Interviewer: This site mixes greasy helical surface with acidic and basic side chains, so a binder has to cover carbon while accommodating charge. The target is a gammaproteobacterial type IV restriction endonuclease Mrr domain-containing protein, and the binder is an 88-residue miniprotein.

Target sequence: MSWAQYEKVCEKILKYLFPNDLHGWHSQKRTDDGLNRYDYVCRVRPTTEFWKFVIDHLDSRYVLFEFKNYSGRIKQGQILTTEKYLLERGLRRMAIIMTRVGAEPHAVAMTQGAMREQGKLMLIVNDEKVCEMLHMKERGEDPTDCLFEIADNFLLTLPR

Starting binder: MVKLKKYSKAKSNGYELIIDLIIVLIRKDSDKEDTKEGYELAQDVIKDIEKEIDDDDDDDDDEDRKYKKEYLKFLKELEKELKKKLNQ

This is the structural model for those sequences.
């Protein structure tokens, strides 16, 4: 699957999952070593308990979506650019990093450090969790409950 | 219906994600534009998998090859359903 195809698939899924929760789908073109990759920044509406948490407790009006089309687990270097983007932009304290299979321990450690040191939440969401959210939506359940479970597990296991 | 292969392997080709999106796009209340997009996505992925199988002399183990063939078969069924829906 090409990077462009992956981005298109992820965008379609996210708009299906969160049609009223997220507003102002602003794509951003990345320029690194001749690669044209896009991420999205969306305004968050307080539609569910999870999105209220993002606004009220993370002080974030926006959520960043990053699409990492690697066949294997993502590594620390592949998270670093996401963290820098959050650090350089006000009111963007939340990222959802879409991956196929998740992250290696060093990449997870980087996301933990970002939360401990600067209150920036980077959730790593693999294809299994995205498929679970699609199934929840199909059953009339709230897919943000899946995101909240991921966030709760992350925060409860945050090292000192 | 669809199992995520990535759980049993360190790597994933993303076929489960694509399949579940296509299942959503086949739904009765999807509009023609969504259905067309799903059909084109299915066609593109089918071509990619067929090329990977044909080029396969190769880096893939036998289990990975089996999963590619299973996904190909299922995707072709979904493609037929999308084509049928487009003609409604």

How do they meet?

Designer: All structures and binding effects here are inferred by computation, not observed. The binder's first helix lies across target Val9, Ile13, Tyr16 and Cys131. Its second helix passes target Val9 and Lys12, and an early loop reaches target Arg100.

Interviewer: The first trial is p.Lys11Arg/p.Ile18Leu/p.Leu41Met. What happens?

Designer: It is expected to bind about as well as the start, which remains the current lead. Binder Arg11 loses the loop's contact with target Ser71, Leu18 shifts from target Met1 to Val9, and Met41 reaches target Lys8 as well as Val9. Similar side chains seem to trade contacts without net benefit.

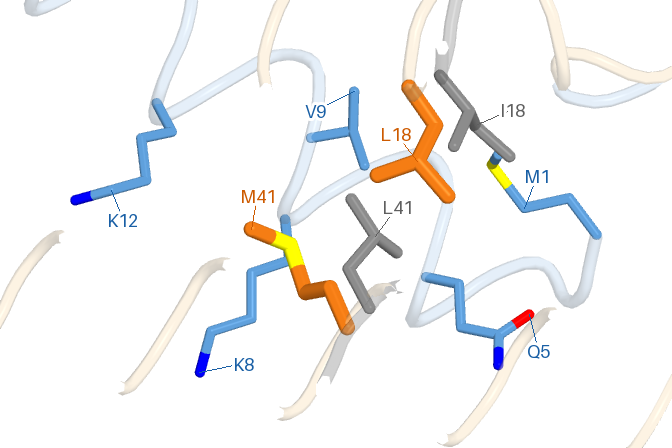
Substitutions p.Ile18Leu/p.Leu41Met near target Met1, Lys8 and Val9, with old side chains gray, new ones orange and target residues blue. Only one of the repeated predictions is pictured each time, with dashes for its possible hydrogen bonds; the text goes by what most predictions agree on, which may be fewer bonds.

Interviewer: What about p.Leu4Phe/p.Leu41Ile?

Designer: Predicted binding is essentially unchanged, so the start stays. Binder position 4 makes no lasting target contact with either residue. Ile41 keeps target Val9 and adds Lys8, suggesting some freedom of shape in this helical position.

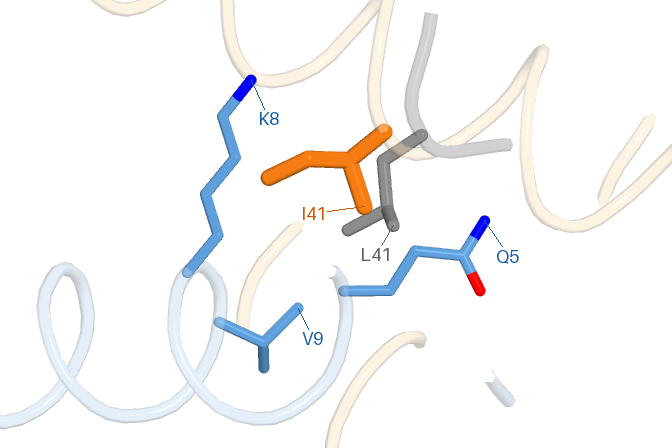
Substitution p.Leu41Ile beside target Gln5, Lys8 and Val9.

Interviewer: And p.Leu21Tyr/p.Asp48Glu?

Designer: This is expected to be a stronger binder and becomes the current lead. In the first helix, Tyr21 gives up target Val9, keeps Lys12 and Ile13, and extends to Tyr16 and Leu134. In the second, Asp48 only grazes target Gln5, whereas the longer Glu48 rests against target Met1 and Gln5 and hydrogen-bonds to Ser2, backbone included. Binder Asp44 also gains a salt bridge to target Lys8, though Asp34 loses one to target Lys12. Extra reach plausibly helps, but either substitution could be responsible.

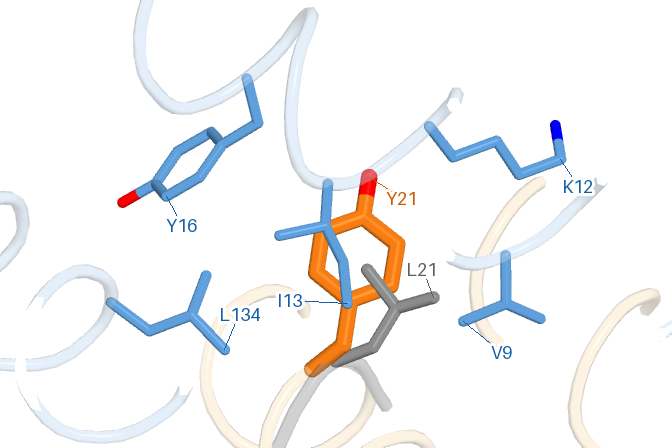
Substitution p.Leu21Tyr among target Val9, Lys12, Ile13, Tyr16 and Leu134.

Interviewer: How does p.Leu4Ala/p.Val24Glu/p.Asp44Glu compare?

Designer: It is expected to be a much weaker binder than the current lead. Binder Val24 sits against target Tyr16 and Glu138. Glu24 hydrogen-bonds to that tyrosine but brings negative charge close to Glu138. Binder Glu44 loses the salt bridge to target Lys8, and Ala4 stays off the interface. Repulsion and the lost charge pair may both contribute.

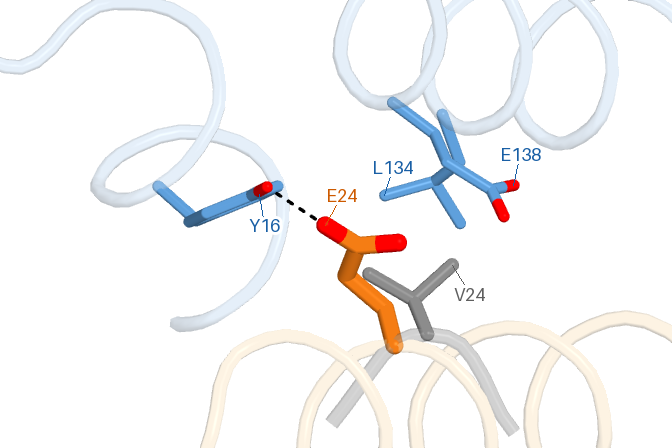
Substitution p.Val24Glu near target Tyr16, Leu134 and Glu138.

Interviewer: What comes of p.Leu17Lys/p.Ile18Thr/p.Val45Ile?

Designer: A stronger binder is expected, and it takes over as the current lead. Binder Lys17 keeps leucine's contacts with target Ile13, Asp127 and Val130, adds Tyr6, and forms a salt bridge with Asp127. Lysine's carbon chain can cover greasy surface while its tip meets an acid. Binder Thr18 retains target Val9 but releases Met1, and Ile45 settles against target Gln5, which valine only brushes. The trial cannot apportion the gain.

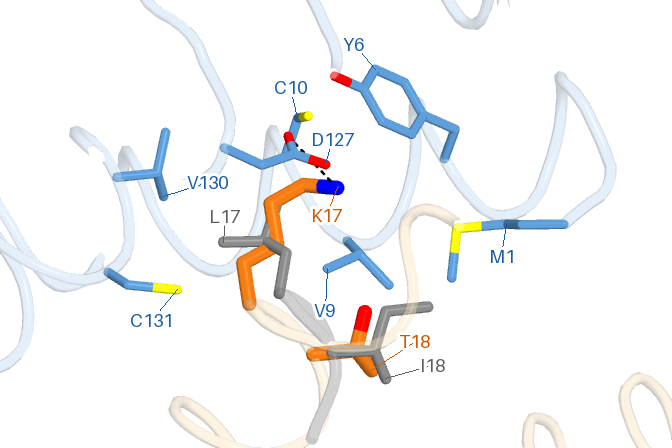
Substitutions p.Leu17Lys/p.Ile18Thr near target Tyr6, Val9, Asp127 and Val130.

Interviewer: Then p.Lys9Arg/p.Glu16Leu/p.Val24Leu?

Designer: Expect a much weaker binder. In the binder's loop, Arg9 loses lysine's contact with target Glu128. Binder Leu16 removes an acid near target Asp127 and touches Cys131, while Leu24 keeps target Tyr16 and exchanges Glu138 for Leu134. Binder Ser12 also stops resting against target Arg100. The helix changes look reasonable, so the contacts do not readily explain so large a drop.

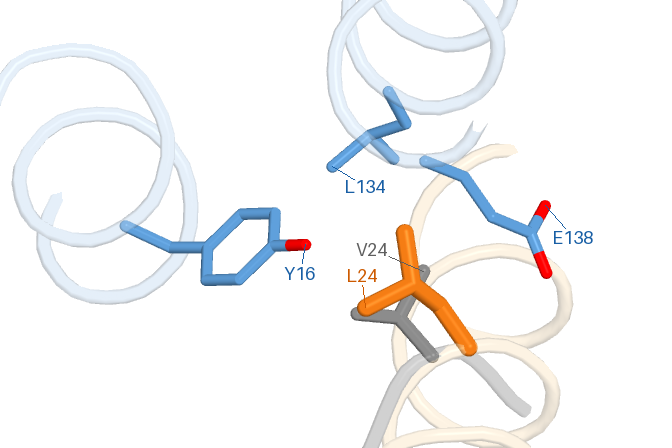
Substitution p.Val24Leu beside target Tyr16, Leu134 and Glu138.

Interviewer: What does p.Asp20Ile/p.Val24Glu do?

Designer: The variant is expected to be a weaker binder. Binder Ile20 touches target Cys131, Leu134 and His135 but cannot make aspartate's hydrogen bond to His135. Binder Glu24 again bonds to target Tyr16 while approaching the like-charged Glu138. The added nonpolar contact apparently fails to compensate.

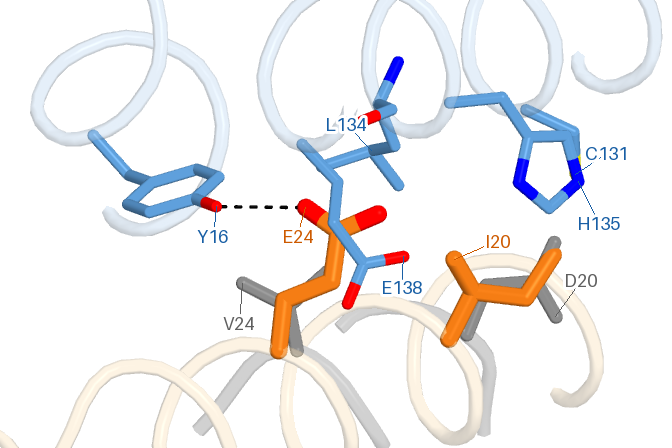
Substitutions p.Asp20Ile/p.Val24Glu near target Tyr16, Cys131, His135 and Glu138.

Interviewer: And p.Glu37Asp/p.Ile45Val?

Designer: It is expected to be a comparable binder, and the current lead stays. In the second helix, the shorter Asp37 loses the salt bridge to target Lys12, while Val45 still meets target Gln5. Neither that bridge nor isoleucine's extra carbon appears essential.

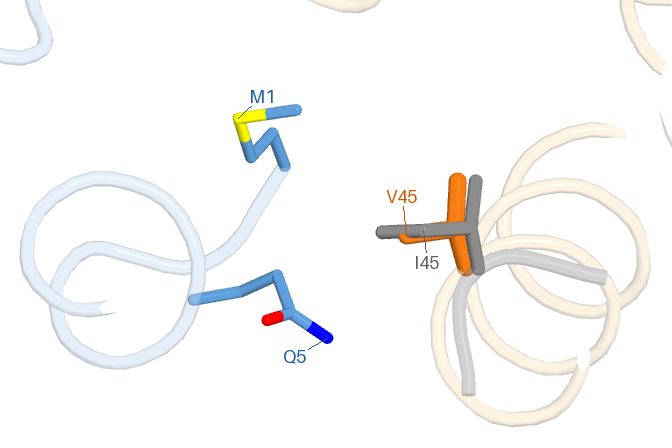
Substitution p.Ile45Val near target Met1 and Gln5.

Interviewer: How does p.Lys9Phe/p.Tyr21Lys/p.Glu48Arg fare?

Designer: It is expected to be a far weaker binder. No reliable placement emerges, so its contacts are unknown. It replaces binder Lys9 beside target Glu128, the Tyr21 ring near target Ile13, and the Glu48 that bonds to target Ser2. Any of these losses could matter.

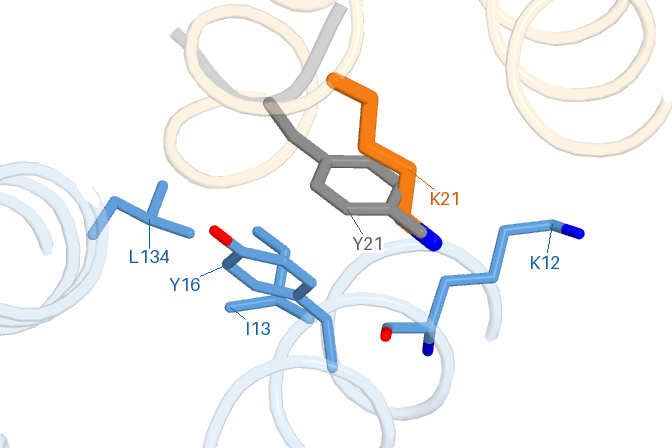
Substitution p.Tyr21Lys, laid onto the earlier design's pose, with target Lys12, Ile13, Tyr16 and Leu134.

Interviewer: What about p.Gly14Thr/p.Arg27His/p.Glu37Arg?

Designer: A much weaker binder is expected, with no dependable pose. In the current lead, Arg27 pairs with target Glu138 and Glu37 with target Lys12. Histidine is shorter and mostly neutral, and Arg37 would face a like charge. Threonine might also strain the binder's loop at Gly14.

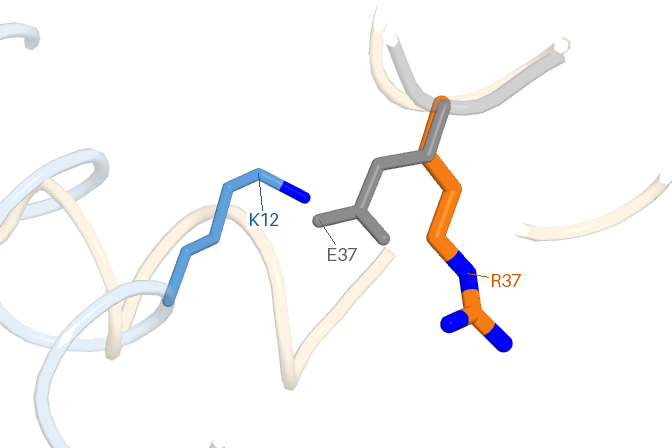
Substitution p.Glu37Arg, laid onto the earlier design's pose, with target Lys12.

Interviewer: And p.Lys17Leu/p.Asp20Ile?

Designer: This pair is expected to give a weaker binder. Binder Leu17 keeps target Ile13, Asp127 and Val130 but loses Tyr6 and the salt bridge. Ile20 keeps target Cys131 without the His135 hydrogen bond. This face seems to reward polar partners alongside carbon, though the two effects are not separated.

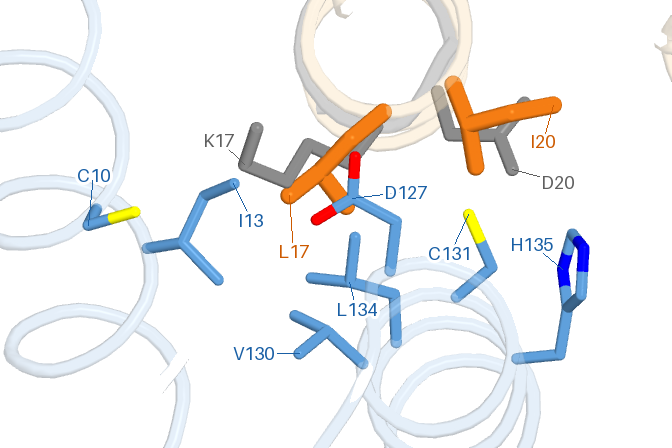
Substitutions p.Lys17Leu/p.Asp20Ile near target Ile13, Asp127, Cys131 and His135.

Interviewer: What happens with p.Val24Glu/p.Lys28Arg?

Designer: It is expected to be a much weaker binder. Arg28, in the loop after the binder's first helix, lies against target Tyr16, which lysine only skims. Binder Glu24 again bonds to Tyr16 and sits near target Glu138. Every variant carrying Glu24 falls behind, consistent with repulsion, although it never appears alone.

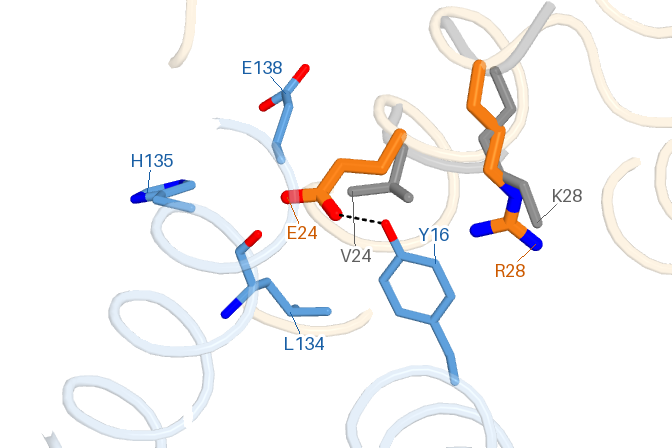
Substitutions p.Val24Glu/p.Lys28Arg near target Tyr16, Leu134 and Glu138.

Interviewer: And p.Glu37His/p.Asp44Asn/p.Ile45Val?

Designer: Here the expectation is a far weaker binder. Binder His37 touches target Lys12 without a salt bridge, Asn44 loses target Lys8, and Val45 only grazes target Gln5. Trial 8 tolerates Val45 and the loss of the Lys12 bridge, so suspicion falls on Asn44, or on removing both acids together.

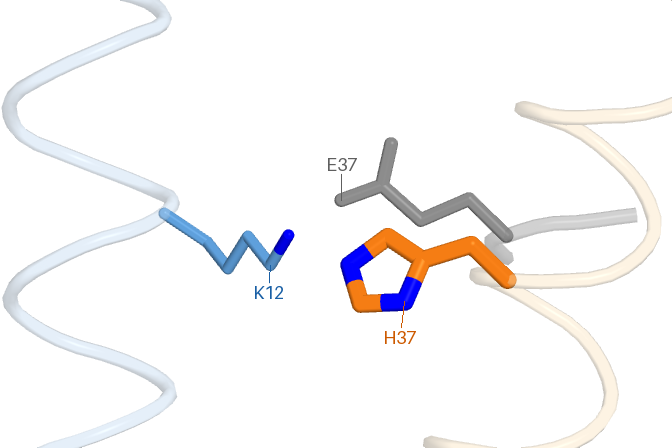
Substitution p.Glu37His beside target Lys12.

Interviewer: What of p.Leu4Ala/p.Leu41Phe?

Designer: It is expected to be a much weaker binder, and its position on the target is unresolved. In the current lead, Leu4 has no steady target contact and Leu41 lightly brushes target Gln5 and Val9, which explains little. A rigid ring may fit worse than methionine or isoleucine, or Ala4 may affect the binder's own fold.

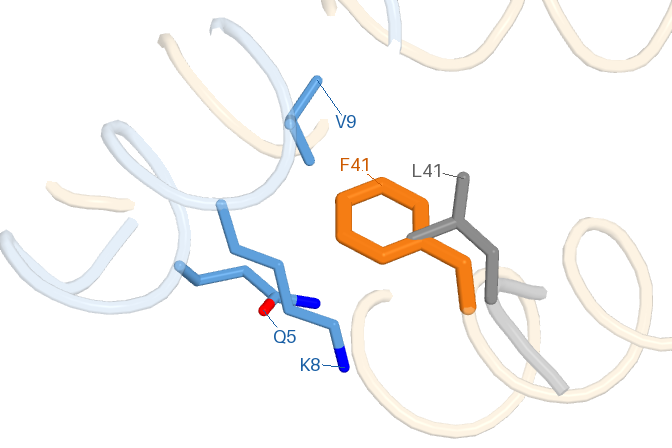
Substitution p.Leu41Phe, laid onto the earlier design's pose, with target Gln5, Lys8 and Val9.

Interviewer: How about p.Ser12Trp/p.Tyr15Val?

Designer: The result is expected to be a far weaker binder. Binder Ser12 hydrogen-bonds to target Asp127 and, through its backbone, to Arg100, whereas bulky Trp12 holds no steady contact. Binder Tyr15 covers target Met1 and bonds to its backbone, but Val15 hardly reaches it. Both losses plausibly loosen this end of the interface.

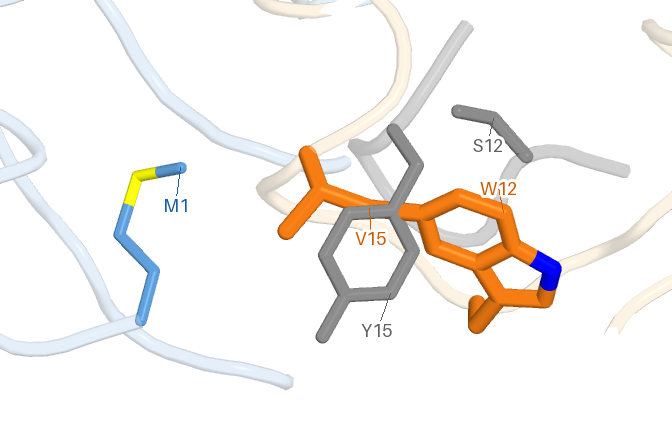
Substitutions p.Ser12Trp/p.Tyr15Val near target Met1, with the old binder laid onto the new pose.

Interviewer: And p.Asp44Ser/p.Glu48Tyr?

Designer: A much weaker binder is expected. Binder Ser44 exchanges the salt bridge to target Lys8 for a backbone hydrogen bond with Gln5. Binder Tyr48 touches target Met1, Ser2 and Gln5 but loses the bonds to Ser2, and Glu52 loses its bond to target Met1. Covering this surface seems a poor replacement for pairing with its polar groups.

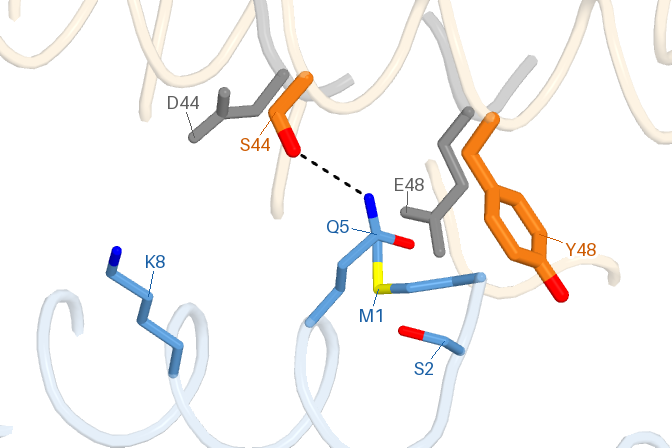
Substitutions p.Asp44Ser/p.Glu48Tyr near target Met1, Ser2, Gln5 and Lys8.

Interviewer: What does p.Gly14Leu/p.Arg27Lys/p.Glu37Asp give?

Designer: It is expected to be a far weaker binder. Binder Leu14 gains contact with target Met1 and Tyr6, but nearby Ser12 loses target Arg100 and Tyr15 its bond to target Met1, suggesting a displaced loop. Binder Lys27 loses the salt bridge to target Glu138. Asp37, tolerated earlier, pairs with target Lys8 and Lys12 and is the least likely cause.

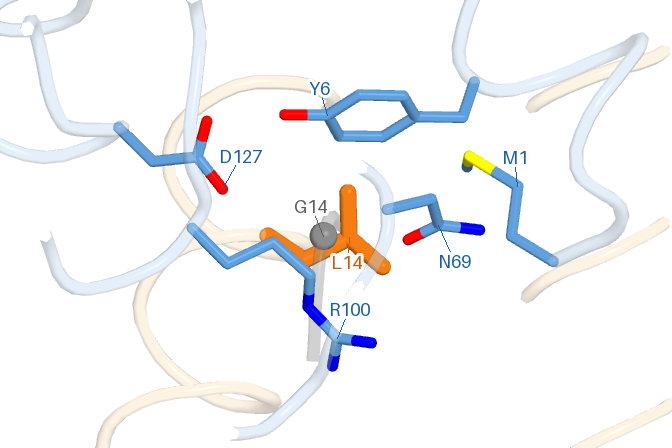
Substitution p.Gly14Leu among target Met1, Tyr6, Arg100 and Asp127.

Interviewer: And p.Tyr21Phe/p.Glu48Lys?

Designer: This is expected to be a much weaker binder, with no trustworthy pose. Binder Phe21 lacks only the hydroxyl, while Lys48 reverses the charge beside target Met1 and Ser2. The reversal is the likelier problem, since Arg48 and Tyr48 also accompany large drops, but that remains an inference.

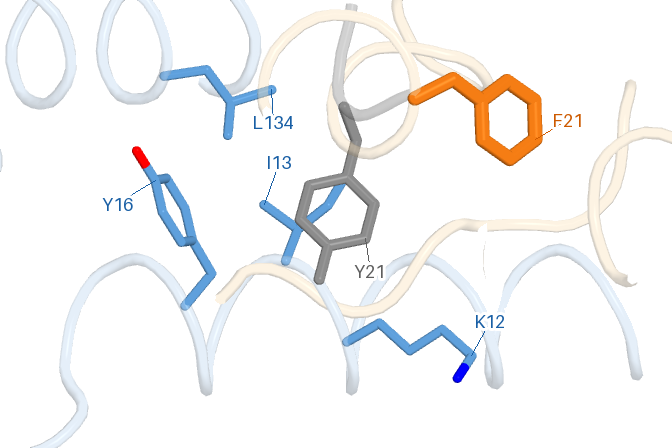
Substitution p.Tyr21Phe, laid onto the earlier design's pose, with target Lys12, Ile13, Tyr16 and Leu134.

Interviewer: Which design is best overall?

Designer: The one from trial 5, carrying p.Leu17Lys/p.Ile18Thr/p.Leu21Tyr/p.Val45Ile/p.Asp48Glu. It is expected to be a much stronger binder than the start, and its interface is confidently predicted.

Final binder: MVKLKKYSKAKSNGYEKTIDYIIVLIRKDSDKEDTKEGYELAQDIIKEIEKEIDDDDDDDDDEDRKYKKEYLKFLKELEKELKKKLNQ

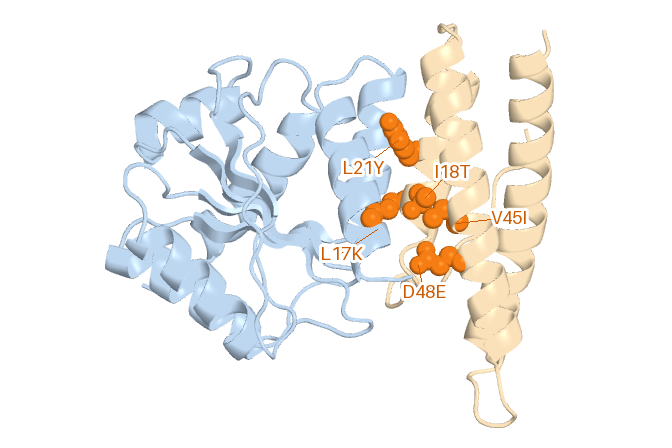
The final complex, with the target pale blue, the binder pale orange and side chains that differ from the start as orange spheres.

Interviewer: What does this target want from a binder?

Designer: The predictions favor nonpolar coverage with matched polar groups around it. On the binder's first helix, that means Lys17 reaching target Asp127, Tyr21 over target Ile13 and Tyr16, Tyr15 at target Met1, Asp20 at target His135, a small uncharged Val24, and Arg27 opposite target Glu138. On the second, they favor Asp44 for target Lys8 and Glu48 for target Ser2, with some latitude among aliphatic residues at 41 and 45 and acids at 37. They argue against bulk at binder loop positions 12 and 14, an acid at 24, and positive charge at 37 or 48. Because the substitutions come in groups, each individual preference is provisional.